A tyrosine stands near the start of a helix in the stress-response A/B barrel domain-containing protein from Methylacidiphilum, in a site it shares with glutamines, a leucine and several charged side chains. This protein is our target, and the binder is a helical minibinder of 76 residues.

Target sequence: MIHHICLLSSPKAASPEQIDNLMIETRLRLLKIPEVMNLRVGKSVNSNNSYFFFFSFDVDSLEKLELVKQTAYYYQFEKQVLSSLSALKTEYDFEMEPKKETD

Starting binder: MTLDDVFDLLLAAADVPGSKESFLDRAYEIELENPEYADLANDASAEAYDGFKGGDVEEFRRFAKRIIREAQRRHQ

Folding the sequences together gives this model.
Amino acid sequence: MIHHICLLSSPKAASPEQIDNLMIETRLRLLKIPEVMNLRVGKSVNSNNSYFFFFSFDVDSLEKLELVKQTAYYYQFEKQVLSSLSALKTEYDFEMEPKKETD
Amino acid sequence: MTLDDVFDLLLAAADVPGSKESFLDRAYEIELENPEYADLANDASAEAYDGFKGGDVEEFRRFAKRIIREAQRRHQ
């Protein structure tokens, strides 16, 4: 399982209302994508964060991550939601620990 | 403006020659102008976008029109 993490920065400060709307829009768009699991979204709570927002989700494989990026919902999220805020996305992908069988 | 009117606009947008990305952009403008039907319109346009894997614009045109008509019928 791959954990996909996206950290957002912007050259312009987003208002609290814009950030709250971004949390809503991220969920509305990405939760429609079947391969997206365990979606999390979060906003910065202090001024020393280099990033004002993040989202993350799990996918079964890098191949599935590519399918996510090819969906209409992901295209619209990047082109229409993120670009409206001039947001810059920094992405990281991590292999998750194997699920323990003792439980 | 009715839901059928919005789907008729989506059909007209699908009939414009171009890529599936250009179609999705035109469909988004229709959704912004018709917010009470935007979710249903977006589901239909996304179905057309996601369902087409080729690159031929005429094949997409025929495919997208079929998908939008089928979505329109589901909401009759």

All structures and outcomes here are computed rather than measured, so real binding may differ.

That tyrosine is the target's Y73. In the starting model, the binder's third helix meets it along with target K32, T71, A72 and Q76, while the second helix lies against target A72, Y75, Q76 and Q80. Each candidate is made from the best design so far, called the reference, and its substitutions are kept only if it does better.

Binder Y49, on the third helix, rests against target T71 and A72. If Y49L is made, does the binder lose grip on the target? Yes, its predicted grip loosens. The candidate has no reliable placement on the target, so its contacts are unknown, but leucine may cover this patch less well than a broad ring.

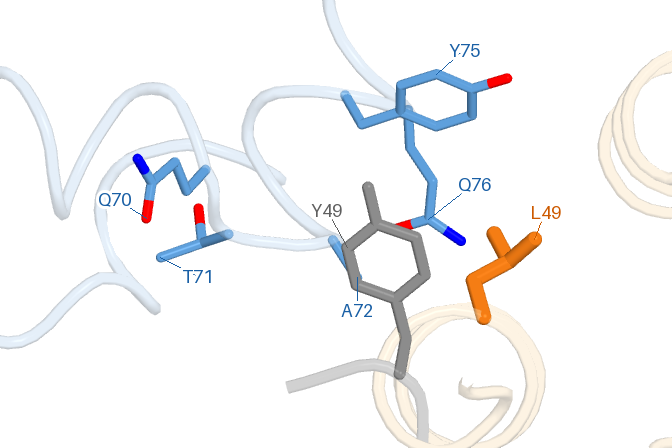
Y49L near target T71 and A72, with the old side chain in gray, the new one in orange and target residues in blue. Throughout, dashed lines are the polar contacts of just the one model drawn; the text follows the consensus of the predictions, so the two can differ.

Binder E21, on the second helix, touches target Y75, and D39, on the third, forms a salt bridge with target K32. With E21F+D39E, does the binder become less sticky? Yes, it is predicted to be far less sticky. No dependable complex emerges, and the loss cannot be assigned to either substitution.

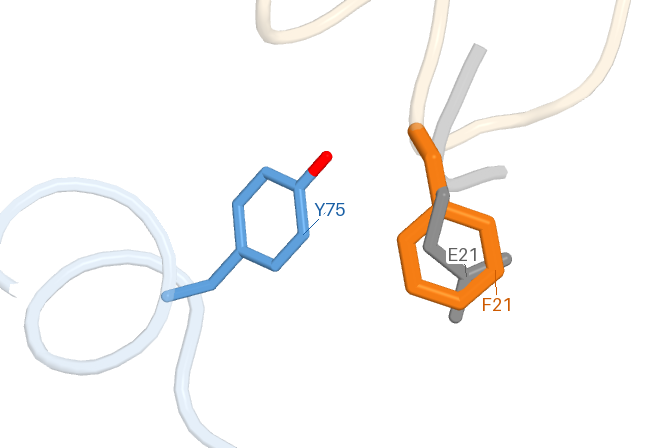
E21F beside target Y75.

Binder D50, on the third helix, hydrogen-bonds to the backbone of target A72. Would you call D50S a stronger or weaker binder? Weaker, by prediction, and its position on the target is uncertain. Serine can form hydrogen bonds, but it may be too short to replace aspartate here.

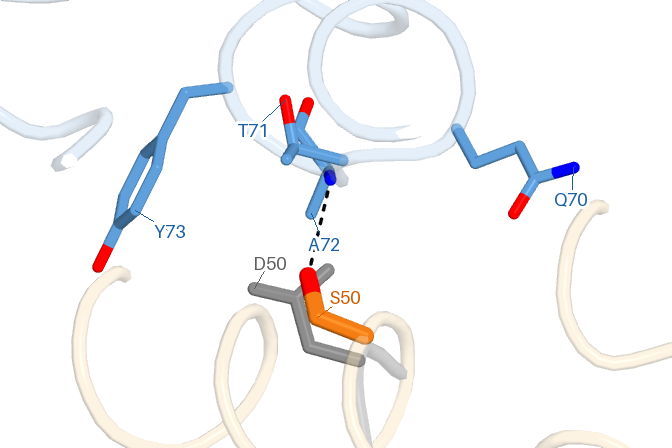
D50S with target T71, A72 and Y73.

Binder Y28, on the second helix, leans on target Q80, and A46, on the third, sits against target Y73. How does Y28E+A46K compare with the reference in affinity? Its computed affinity falls far short, with no trustworthy docking. Losing the ring could matter, as could crowding a long lysine into an alanine's space.

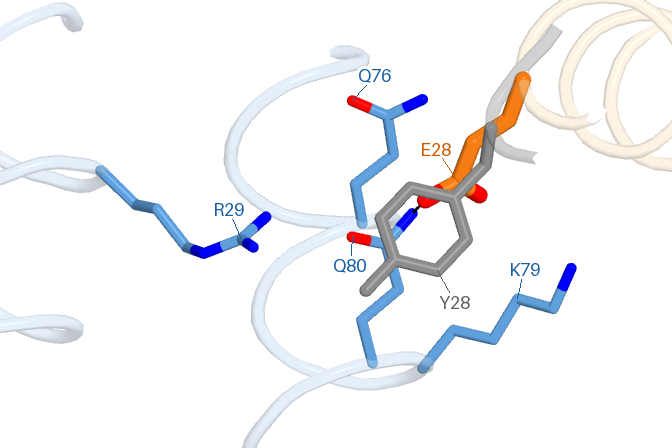
Y28E among target R29, Q76, K79 and Q80.

Binder D43, on the third helix, pairs its charge with target K32 and hydrogen-bonds to target Y73, while Y49 covers target T71 and A72. Does D43Q+Y49L lose grip? Yes, the modelled grip loosens greatly, and the binder cannot be placed with confidence. The drop is larger than with Y49L alone, which suggests that the aspartate contributes, perhaps through its charge.

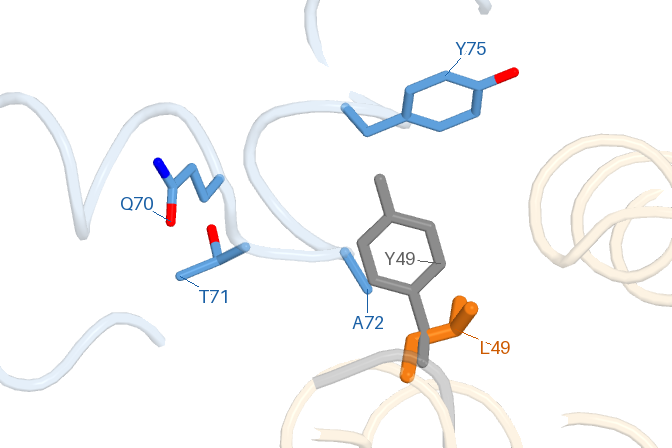
Y49L laid onto the earlier design's pose, near target T71, A72 and Y75.

Binder Y49 and D50 both meet target A72, one by packing and the other through a hydrogen bond. Does Y49W+D50T make the binder less sticky? Yes, much less so in the prediction, which leaves the bound arrangement unresolved. Tryptophan may be too bulky, or threonine a poor substitute for a carboxylate.

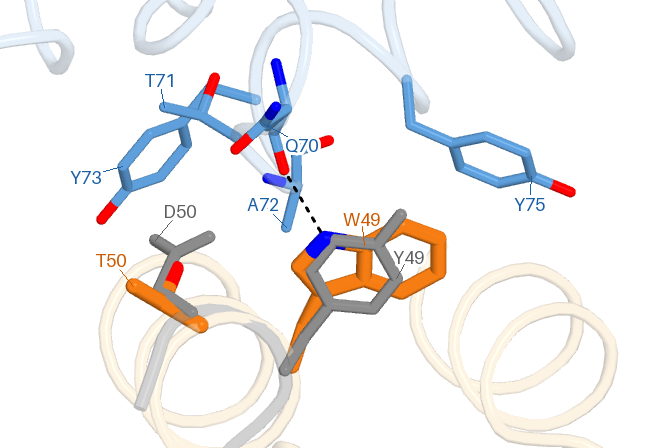
Y49W+D50T with target T71, A72, Y73 and Y75.

Binder L24, on the second helix, nestles among target A72, Y75 and Q76, and N42, on the third, hydrogen-bonds to that same Q76. Is L24P+N42D a stronger or weaker binder? It is expected to be far weaker, and no convincing pose is found. Proline tends to disrupt helices and aspartate lacks asparagine's hydrogen-bond donor, so either could be responsible.

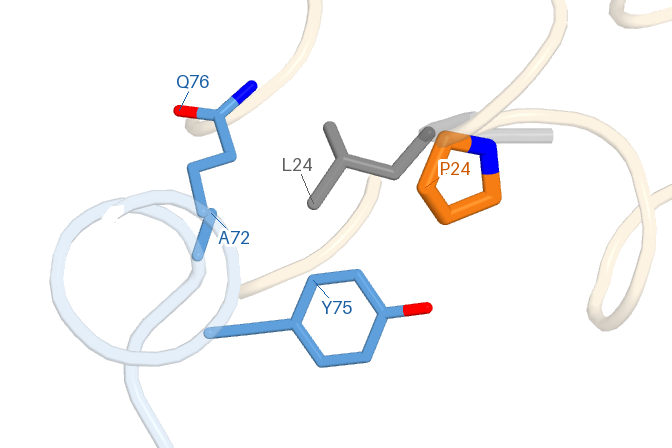
L24P laid onto the earlier design's pose, beside target A72, Y75 and Q76.

Binder E21 lies against target Y75, and E21K reverses its charge. How does this candidate compare in affinity? It outperforms the reference in the prediction, so E21K is carried forward. The lysine lies against the same ring as the glutamate did, and the contacts do not explain the gain.

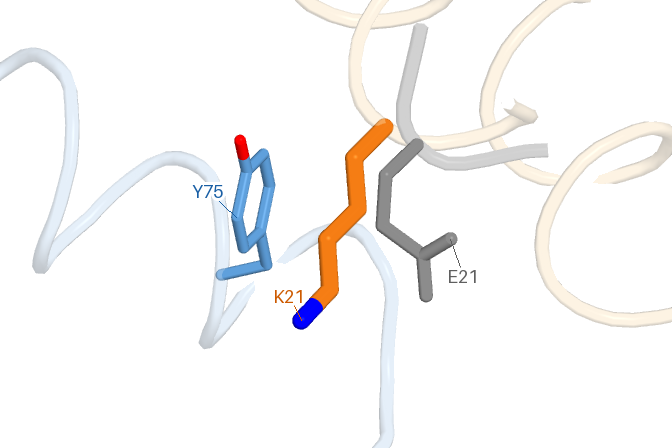
E21K next to target Y75.

Binder G18 sits in a loop with no lasting target contact, while D39 pairs with target K32. Does G18T+D39E lose grip? Yes, its computed grip loosens. The threonine makes no steady contact either, and the glutamate keeps the salt bridge. The loop may need glycine's flexibility, but this candidate cannot separate the two substitutions.

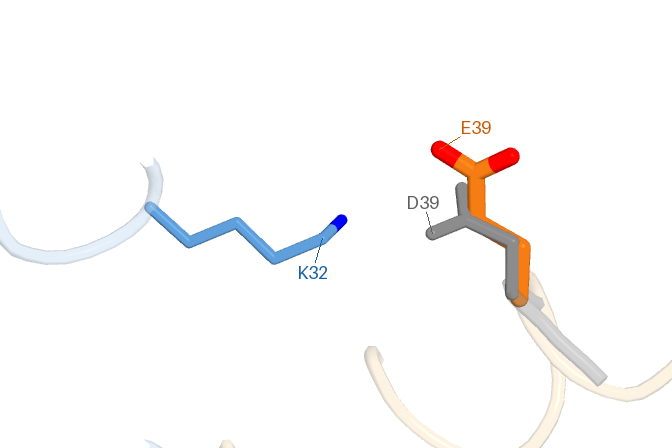
D39E beside target K32.

On the third helix, binder A38 has no regular partner on the target, and N42 hydrogen-bonds to target Q76. With A38K+N42M, does the binder become less sticky? No, it is predicted to become far stickier, and this is the new reference. Binder K38 forms a salt bridge with target E25 and touches target L28, though it comes near the like charge of target R29. Binder M42 settles among target L28, R29, K32 and Y73.

Elsewhere, binder Y28 now meets target R29, binder E31 gains a salt bridge to target R29 and a hydrogen bond to target Q76, and binder D25 loses a salt bridge to target K79. Flexible, nonpolar methionine plausibly suits a surface of leucine, tyrosine and the carbon stems of charged residues, but the credit belongs to the pair.

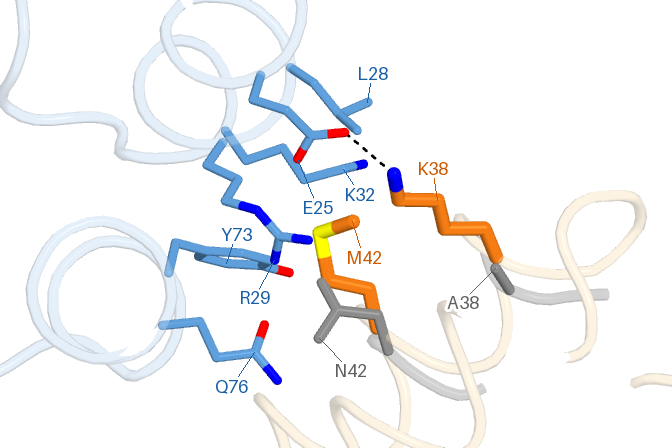
A38K+N42M among target E25, L28, R29, K32 and Y73.

In this reference, binder D50 touches target T71 as well as bonding to the backbone of target A72. Would you call D50L stronger or weaker? Far weaker, as modelled, with no reliable bound position. Leucine resembles aspartate in shape but its side chain cannot hydrogen-bond, so polarity probably matters here.

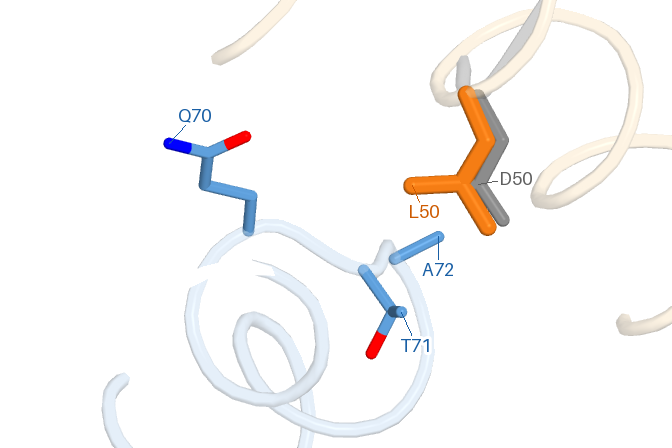
D50L laid onto the earlier design's pose, near target Q70, T71 and A72.

Binder D39 still forms its salt bridge with target K32. How does D39E alone compare in affinity? It is predicted to outperform the reference, and it is kept. The glutamate preserves the bridge and also presses against target L28 and K32, while binder Y28 gains contact with target Q76. The extra carbon seems to add packing. The earlier losses with D39E may reflect the substitutions that came with it, or the absence of binder K38 and M42.

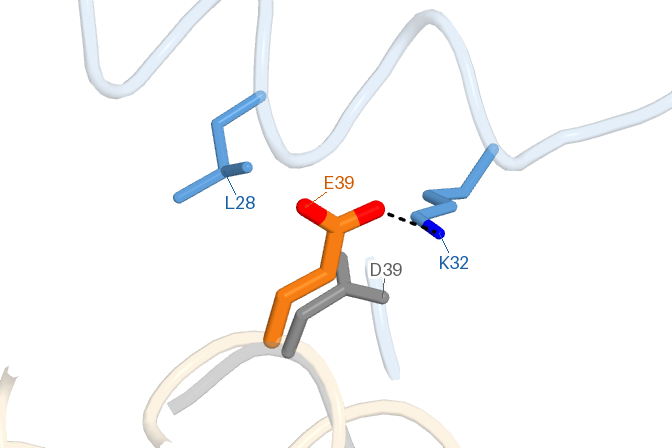
D39E with target L28 and K32.

Binder E39 and D43 both pair with target K32, the first also touching target L28 and the second bonding to target Y73. Does E39D+D43L lose grip? Yes, the predicted grip loosens sharply. Binder D39 only grazes target L28 and K32, and the leucine merely rests on that lysine. Binder Y28 loses target Q76, although D50 gains packing against target A72. Losing both salt bridges and the hydrogen bond is the likely cost.

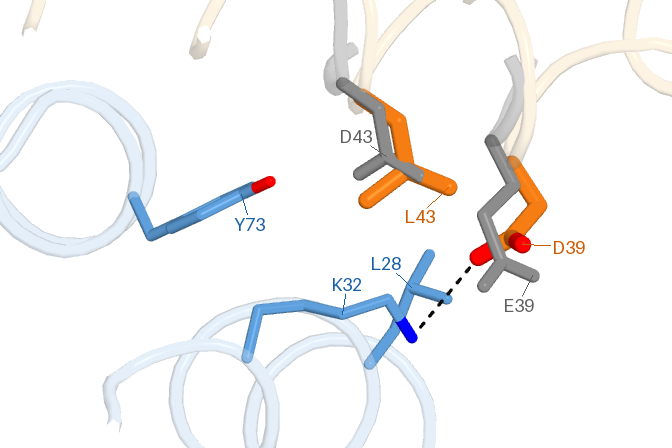
E39D+D43L near target L28, K32 and Y73.

Binder Y28 lies across target Q76 and Q80. With Y28R, does the binder become less sticky? Yes, it is computed to be less sticky. The arginine still reaches target Q80 but brings a positive charge close to target R29, and binder L24 and E31 lose their packing and hydrogen bond, respectively, with target Q76. Repulsion and the missing ring may both unsettle this region.

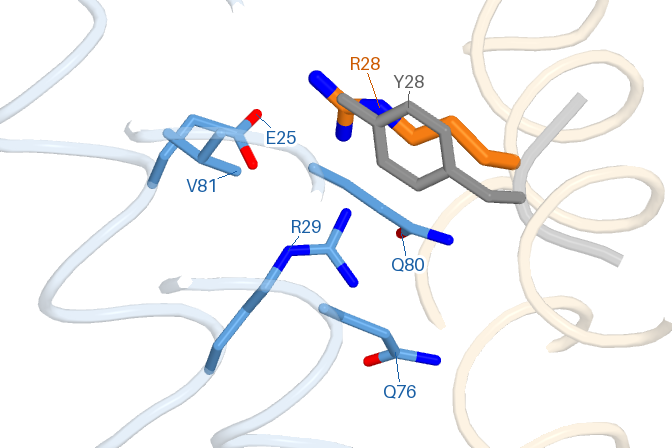
Y28R among target R29, Q76 and Q80.

Binder D50 continues to touch target T71 and bond to the backbone of target A72. In the present reference, does D50S give a stronger or weaker binder? Again the prediction is weaker. Serine only brushes target A72, and the hydrogen bond is gone. That loss apparently outweighs a new bond from the backbone of binder L24 to target Q76 and the parting of binder K38 from target R29.

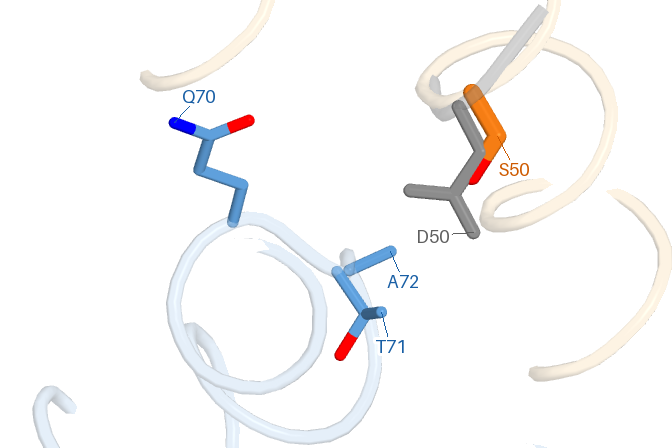
D50S beside target Q70, T71 and A72.

D50L replaces the same aspartate at target T71 and A72, now with binder E39 present. How does it compare in affinity? Its expected affinity falls far short of the reference, and its placement is again uncertain. The improvement at binder position 39 seems unable to make up for a nonpolar side chain here.

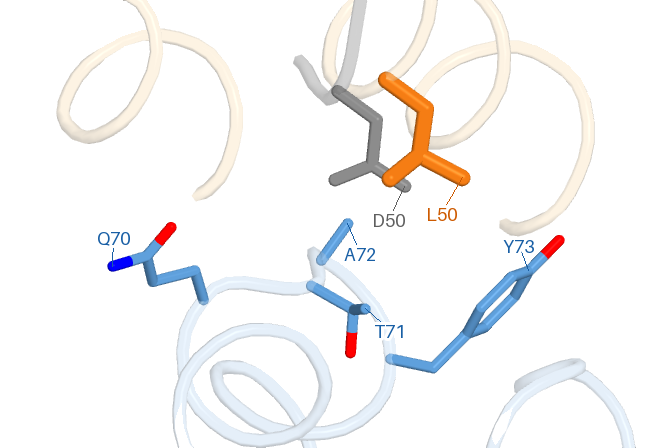
D50L with target T71, A72 and Y73.

On the second helix, binder K21 touches target Y75, while E31 has a salt bridge to target R29 and a hydrogen bond to target Q76. Does K21E+E31Q lose grip? No, its modelled grip tightens, and both substitutions are carried forward. Binder E21 still touches target Y75, Q31 hydrogen-bonds to target R29 and Q76, and the backbone of binder L24 gains a bond to target Q76.

An amide both donates and accepts hydrogen bonds, which may suit these two partners. Since E21K helped earlier, it is tempting to credit E31Q, but no candidate tests it alone.

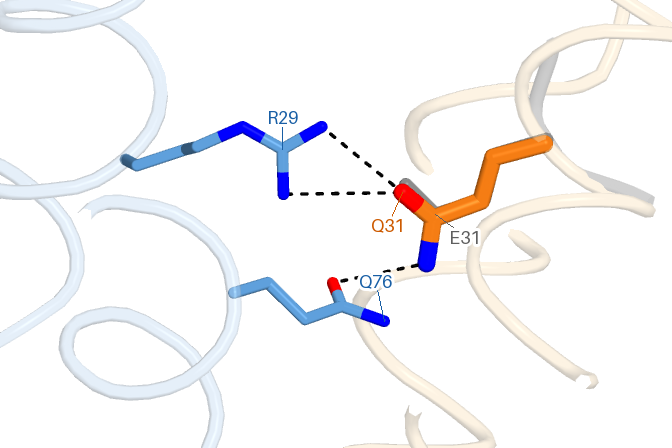
E31Q with target R29 and Q76.

Neither binder P17, in a loop, nor F63, on the fourth helix, makes steady contact with the target. Would you call P17A+F63E stronger or weaker? Neither: predicted binding is comparable, and the reference stays. The new residues also lack lasting target contacts, which probably explains why so little changes.

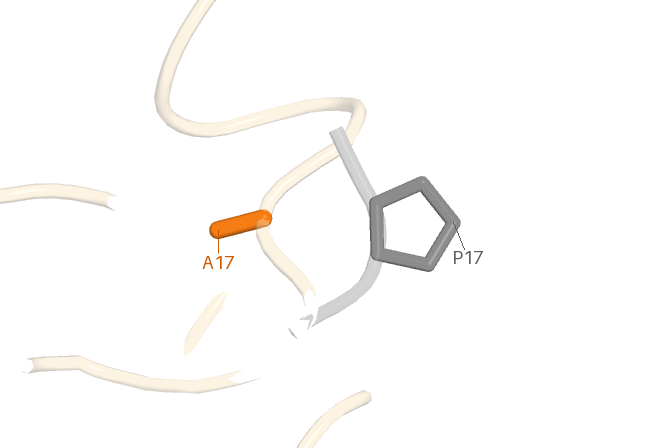
P17A, with no target residue close enough to be drawn.

Binder D50 sits against target T71 and bonds to the backbone of target A72. Is D50Y a stronger or weaker binder? Far weaker, according to the prediction. The tyrosine finds no stable contact, binder L24 loses its packing against target Q76, and binder K38 is no longer close to target R29. The ring is probably too large to put its hydroxyl where the carboxylate sat.

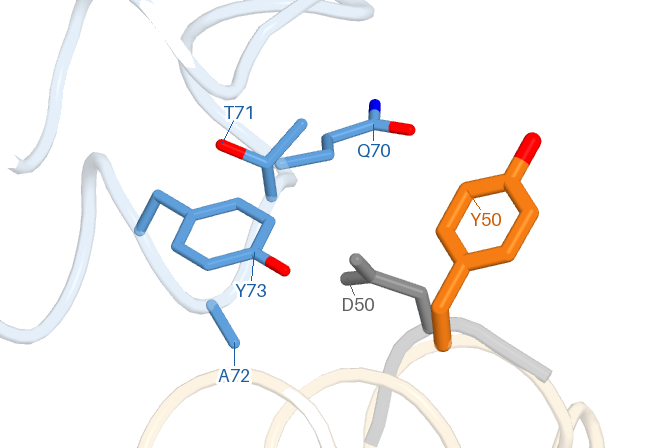
D50Y near target T71, A72 and Y73.

The best design overall is the one produced by K21E+E31Q. It differs from the start by E31Q+A38K+D39E+N42M, with position 21 back at glutamate. It is predicted to bind far better than the starting design, and its interface is modelled with confidence.

Final binder: MTLDDVFDLLLAAADVPGSKESFLDRAYEIQLENPEYKELAMDASAEAYDGFKGGDVEEFRRFAKRIIREAQRRHQ

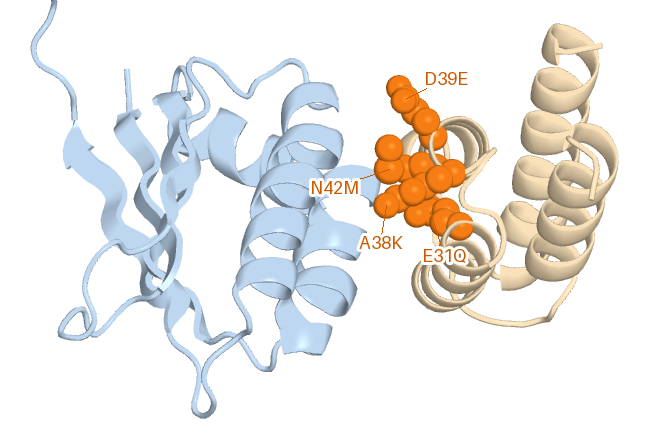
The whole final complex, with the target in pale blue, the binder in pale orange and the side chains that differ from the start as orange spheres.

What, then, does this target want? On the binder's third helix, the predictions favor aspartate at 50, bonded to the backbone of target A72, and two acids for target K32: glutamate at 39 and aspartate at 43, which also bonds to target Y73. They favor methionine at 42, among target L28, R29, K32 and Y73, together with lysine at 38 for target E25. Tyrosine at 49 covers target T71 and A72, and a small alanine at 46 remains against target Y73.

On the binder's second helix, the favored design has L24 and Y28 packing around target Q76, D25 bonding to target Y75 and Q80, and Q31 linking target R29 and Q76. Either glutamate or lysine at binder position 21 can lie against target Y75.

The predictions argue against replacing binder D50 with serine, leucine or tyrosine, trading Y49 for leucine, or putting arginine at 28 near target R29. With less certainty, because these were tried only in pairs, they also discourage removing the charge at 43, placing a long side chain at 46 and putting proline into the helix at 24.